Scientist: The target is a histidine kinase/HSP90-like ATPase domain-containing protein from Streptomycetaceae.

Target sequence: MNTCKSGPGFESFAVLTRSGPEPSEPAERFRALTLFAETPGTVRAAREMTRAALEDWGLPHLAEDARLVVSELVGNVIHHAVPDDFRTRPGAARRIDLALRCWPRRLFIEVTDEDSSPPVLPVGEGFSAELPENTAEALLPDSGRGLMIVQRLTDALWWVPGLAGGKTVICRFDLDRDGVLS

Starting nanobody: DVQLVESGGGLVNPGGSLRLSCAASGRNFGDRSYGWFRQAPGKEREFVVAILPDGLTADAVSLEGRFTISRDNAKNTVYLQINSLRPEDTAVYYCASMESNWLLFVYDPEDYEYWGQGTLVTVSS

Predicted structure:
Amino acid sequence: MNTCKSGPGFESFAVLTRSGPEPSEPAERFRALTLFAETPGTVRAAREMTRAALEDWGLPHLAEDARLVVSELVGNVIHHAVPDDFRTRPGAARRIDLALRCWPRRLFIEVTDEDSSPPVLPVGEGFSAELPENTAEALLPDSGRGLMIVQRLTDALWWVPGLAGGKTVICRFDLDRDGVLS
Amino acid sequence: DVQLVESGGGLVNPGGSLRLSCAASGRNFGDRSYGWFRQAPGKEREFVVAILPDGLTADAVSLEGRFTISRDNAKNTVYLQINSLRPEDTAVYYCASMESNWLLFVYDPEDYEYWGQGTLVTVSS
């Protein structure tokens, strides 16, 4: 059974979602980390927070895939994001907010950056999304390759533009994907 | 107590555009979130796009921004604009509604309380 274990209530957190009523099913666990693209070791810090959270939540078996997903999402920001205010504030540090939220049956990973441009999956000339995964990766442009990996490893991948600029890319792992296990 | 009726489906050529409508009944149109889902033959229902009460949208990354949702609170209507249509967009398109306005839950059909009957979009091959 791949479910998050219950823990202490959450009283405050770096919220990456919009305001509004709580969902019908409150989050049991939450971890967040603010990073900056220019700081050495940013991806390593993101990976370590992810590993530690999943071990604390009783999900060590997902740690390898989740760390890869976090590496790709955070790395994508570091290497490709251009902040919305770049032309008026060149050289400003690029903020990255990473959040993990866990419900009994769903783990969410959220990465927020300052670039409101839509995330882009690589689209090769004449090939389809149904190409073998290894072949598709070899043919993809460097930009967006990480999101293809995220899409294959996760059960959902979507994004939301920020009201004040930037965007959040969201993915989900289903913790109990096979009703037969219940 | 909420009814959703989709319209605007039909046969279109590849590269074309289509606008779907979802007429909603009920008192709290402005306070609800709406999503568009689609189901191709033999496949599971797939998230396309959602819109929250405050106008914020959530988009599936895989659909490359070709789908735009909007809402008209005066007409109690939600729209889906589909551009650059491809044969793989052939599906029944469903409008759905939920009370929650939390972005983490817009992707899952299980979190939507009310569903329309669907409207068929066929893109000729």

Colleague: Every structure and outcome here is a computed prediction; none comes from a measurement.

Scientist: Say we put F105→L into the binder. Gain, loss, or no real change?

Colleague: No real change is predicted, so the starting design remains the incumbent, our best so far. In CDR3, F105 lies against target P23, W103, R106 and F108. Leucine keeps only target W103, suggesting that a smaller hydrophobe suffices.

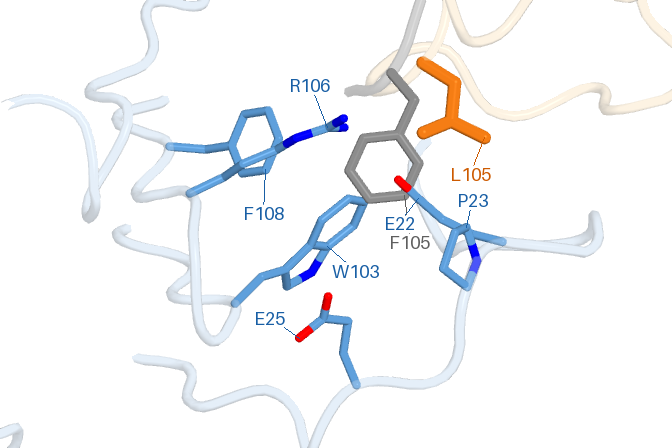
F105→L near target P23, W103, R106 and F108, with the old side chain gray, the new orange and target residues blue. Each close-up shows one of several predicted models, with close polar atoms joined by dashes; the text counts only contacts that most of the models share.

Scientist: How does T57→R + D111→S affect the bound state?

Colleague: Its modelled stability is about the same, and neither substitution is kept. CDR2 position 57 only grazes target W159, V160 and P161 either way. Serine removes CDR3's D111 salt bridge to target R106, so that bridge may be dispensable.

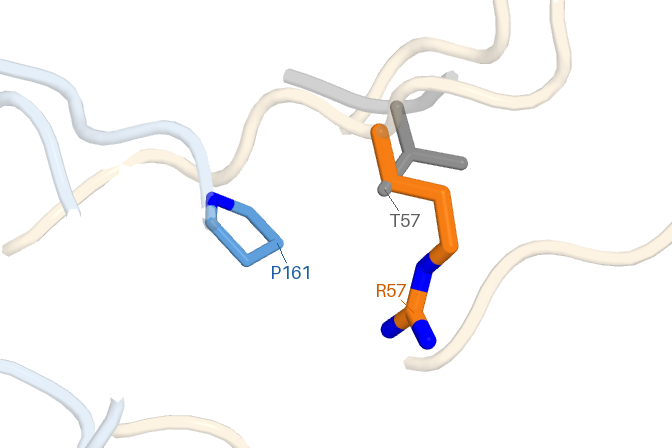
T57→R beside target P161.

Scientist: Does N101→L + D111→Q hold the target more firmly than the incumbent?

Colleague: No, far less firmly, by prediction. CDR3 position 101 goes from brushing target S19, G20 and P21 to brushing T17 and R18, and position 111 loses its bridge. The binder shifts, losing L103's backbone hydrogen bond to target W158 and L104's contact with target E110. Neither substitution can be blamed alone.

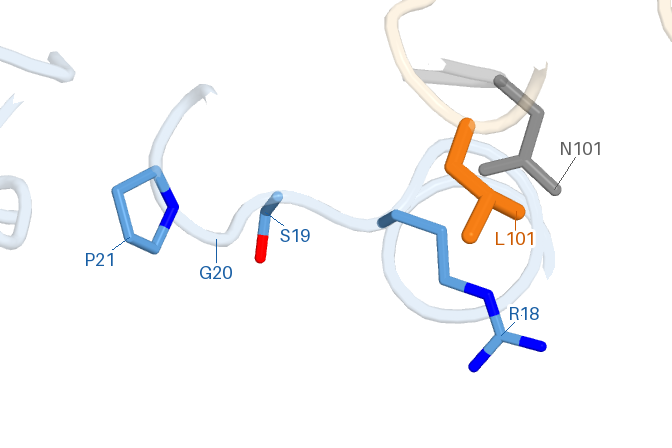
N101→L near target R18, S19, G20 and P21.

Scientist: Rate D54→L: helps, hurts, or neutral?

Colleague: It hurts predicted binding badly, leaving no reliable placement for the binder. D54, in CDR2, has no consistent target partner, so contacts don't explain this.

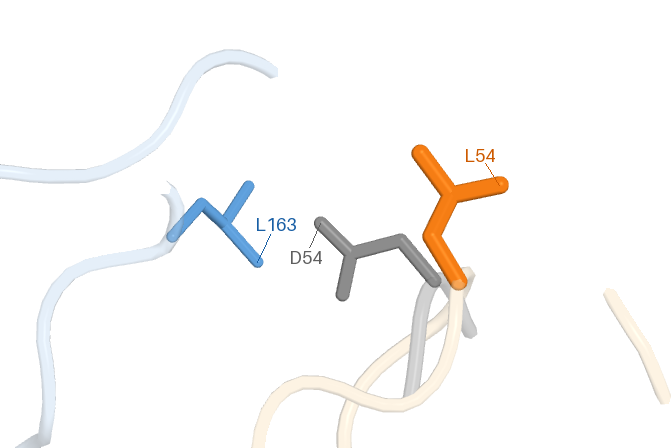
D54→L, overlaid on the incumbent's pose, near target L163.

Scientist: What does D54→R do to predicted binding?

Colleague: Decline, though less than with leucine. Arginine skims target L163, and binder L103 picks up target F13. Since both replacements fare worse, aspartate may support the loop's shape, with another polar residue the less disruptive substitute.

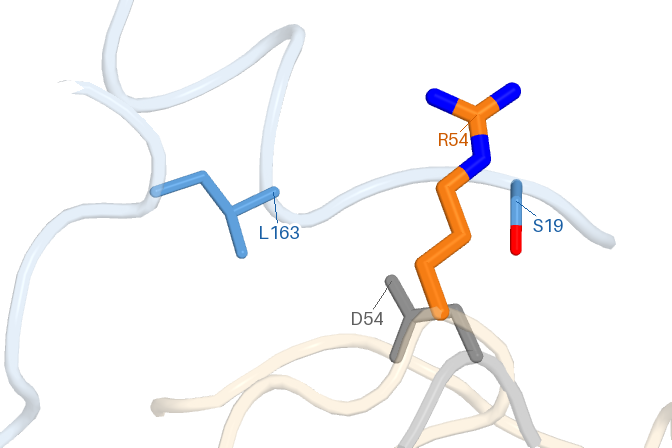
D54→R near target S19 and L163.

Scientist: Suppose we introduce V106→G. Gain, loss, or no real change?

Colleague: A large predicted loss. This CDR3 valine only brushes target W158, yet with glycine the binder's placement becomes uncertain. Glycine's flexibility may loosen the loop.

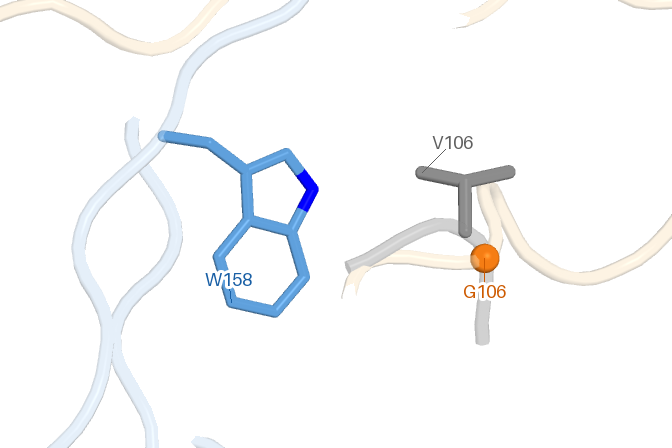
V106→G, overlaid on the incumbent's pose, beside target W158.

Scientist: What does F105→H + Y107→F do to the bound state?

Colleague: It is predicted to be destabilised. In CDR3, phenylalanine preserves Y107's packing against target A156 and W158, while the more polar histidine keeps none of F105's contacts. Binder L103 and L104 gain target V15 and L16, but the hydrogen bond to target W158, the contact with target E110 and binder D111's bridge disappear. Histidine seems the likelier cause, though it isn't isolated.

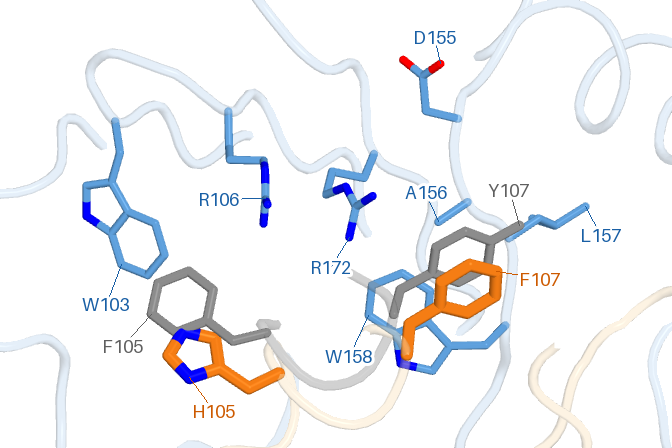
F105→H + Y107→F among target W103, R106, A156 and W158.

Scientist: Is the target held more firmly with L104→T?

Colleague: No, the modelled hold is much weaker. CDR3's L104 nestles against target W103, F108, E110 and I170, and threonine yields no dependable pose. It is probably too short and polar for this largely hydrophobic patch.

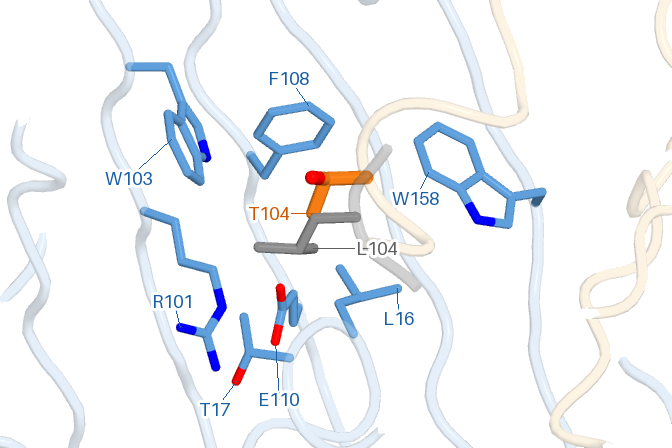
L104→T near target W103, F108 and E110.

Scientist: Does L56→G + D108→I help, hurt, or neither?

Colleague: It hurts greatly in the prediction, and no clear binding arrangement emerges. Glycine removes the CDR2 side chain resting on target P161 and L163, while isoleucine removes the CDR3 charge paired with target R106 and R172. Either loss could matter.

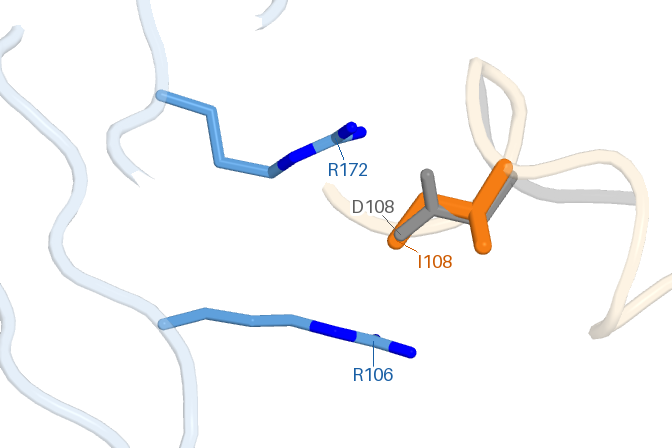
D108→I beside target R106 and R172.

Scientist: Sum up the binding consequence of T57→Y.

Colleague: Essentially none is predicted. Tyrosine settles against target P161, which threonine only grazed, but the added contact brings no evident benefit. The starting design is still the incumbent.

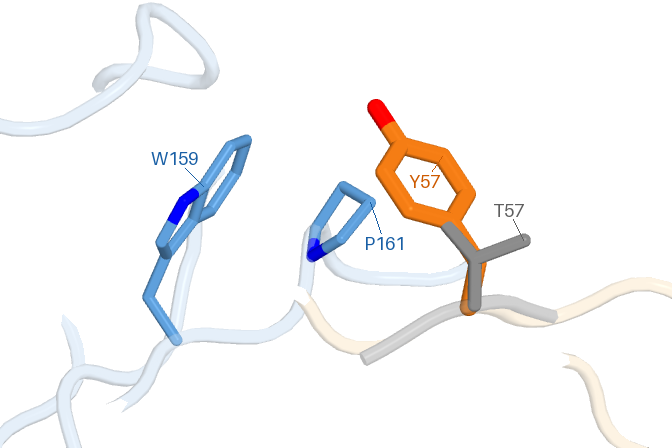
T57→Y near target W159 and P161.

Scientist: Say we make W102→D + Y112→W. Gain, loss, or no real change?

Colleague: A predicted gain, and this CDR3 mutant becomes the incumbent. Binder W102 lay against target T17, E22, P23 and W103; aspartate has no steady partner here, nor does either residue at 112. The binder repositions, bringing V106 against target W158 and taking L104 off target E110. That rearrangement may help, but the contacts give no clear explanation, and neither substitution earns sole credit.

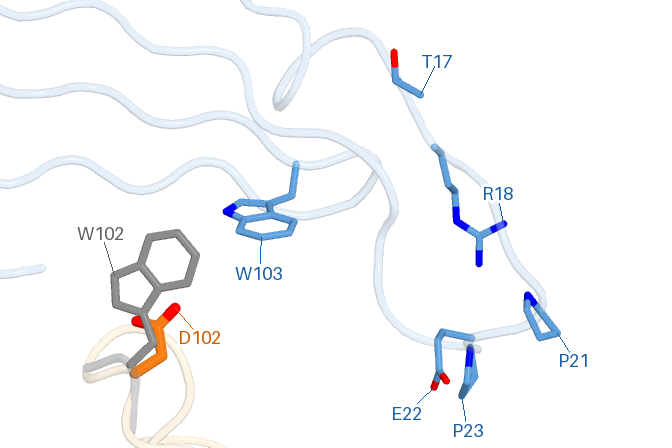
W102→D near target T17, E22, P23 and W103.

Scientist: How would you characterise the bound state with L103→G?

Colleague: Strongly destabilised, as modelled. CDR3's L103 touches target V160 and hydrogen-bonds through its backbone to target W158. Glycine could make that bond in principle, but gives no trustworthy pose, perhaps because it leaves the backbone too mobile.

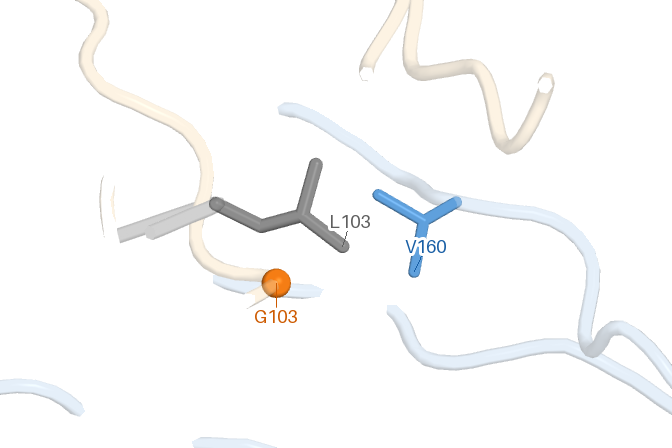
L103→G, overlaid on the incumbent's pose, near target V160.

Scientist: I'm curious whether D108→Y grips more firmly than the incumbent.

Colleague: No, its expected grip is far weaker, with no settled pose. Tyrosine cannot replace aspartate's salt bridges to target R106 and R172. Like the earlier isoleucine mutant, this suggests that a compact negative charge suits the site.

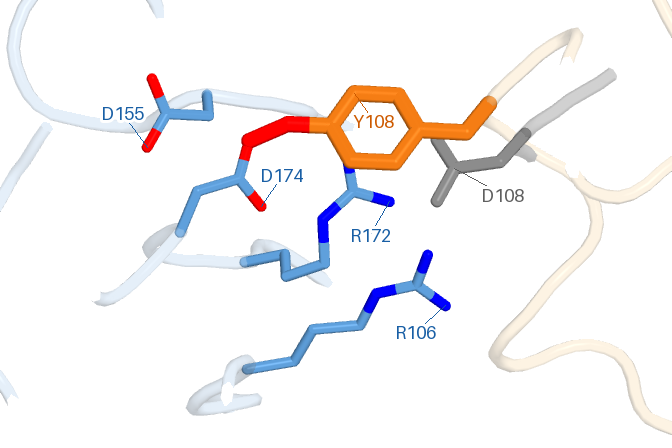
D108→Y near target R106, R172 and D174.

Scientist: Rate L103→P: helps, hurts, or neutral?

Colleague: It helps predicted binding and is carried forward. Proline retains the backbone bond to target W158 and trades target V160 for V15. Binder L56 and L104 regain target P161 and E110, respectively. Given glycine's result, proline's ring plausibly holds the loop in a useful shape.

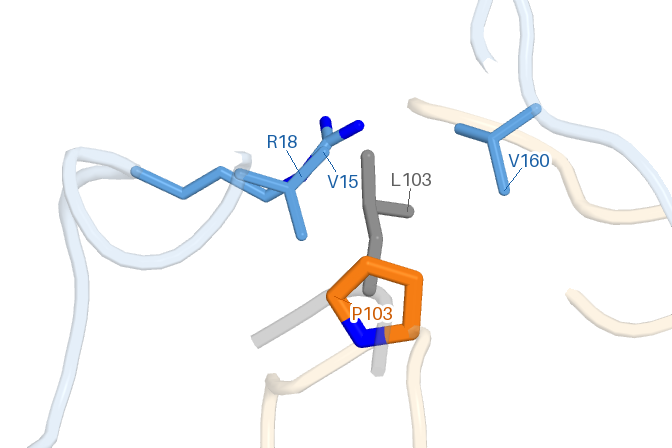
L103→P near target V15, R18 and V160.

Scientist: A verdict on the predicted effect of Y107→T?

Colleague: Improvement, and it joins the incumbent. Threonine preserves the packing against target A156 and W158 and adds a hydrogen bond to target R172. Its hydroxyl may be better placed on the shorter side chain. The gain comes despite binder D108 now sitting near the similarly charged target D174.

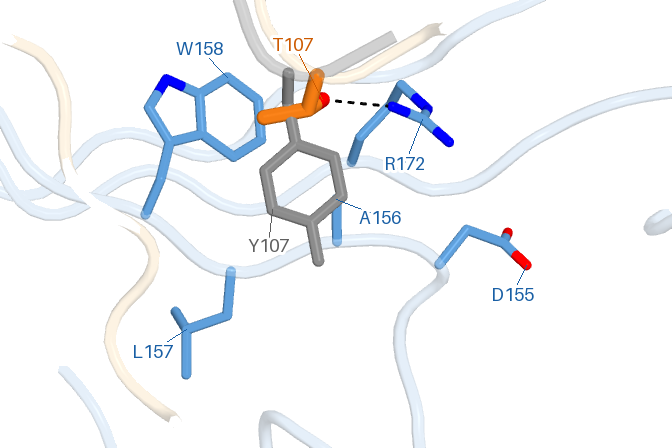
Y107→T near target A156, W158 and R172.

Scientist: Which design is best overall?

Colleague: The one carrying W102→D + L103→P + Y107→T + Y112→W. It is predicted to bind far better than the start, with a confidently modelled interface.

Final sequence: DVQLVESGGGLVNPGGSLRLSCAASGRNFGDRSYGWFRQAPGKEREFVVAILPDGLTADAVSLEGRFTISRDNAKNTVYLQINSLRPEDTAVYYCASMESNDPLFVTDPEDWEYWGQGTLVTVSS

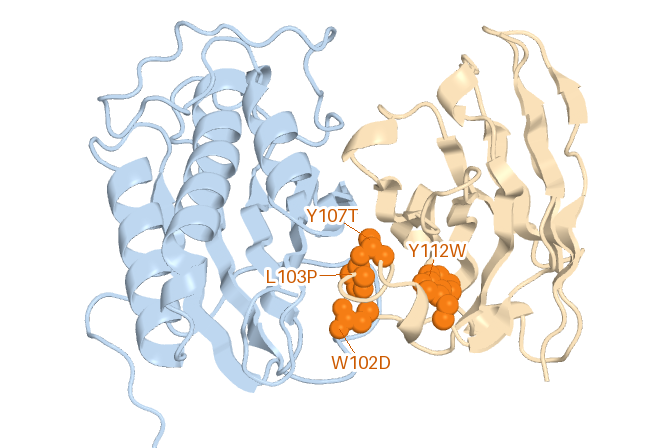
The final complex, with the target pale blue, the binder pale orange and side chains that differ from the start as orange spheres.

Scientist: What does this target want from a binder?

Colleague: The predictions favor backbone pairing with its strand: binder D59 with target W159, and framework V61 with target L157, though neither position is varied here. Binder L56 adds packing against target P161.

In CDR3, they favor hydrophobes at 104 and 105 against the patch around target W103 and F108, with leucine tolerated at 105. Around target W158, they favor rigid proline at binder 103, valine at 106 and threonine at 107, which also reaches target R172.

Acidic binder residues meet the target's arginines. In the final model, D102 bridges to target R18, while D108 and the seemingly less important D111 bridge to target R106. Binder D108 still touches target R172, without a salt bridge.

The predictions disfavor glycine at binder 103 or 106, a small polar residue at 104, and losing aspartate at 108 or at 54, even though D54 makes no steady target contact.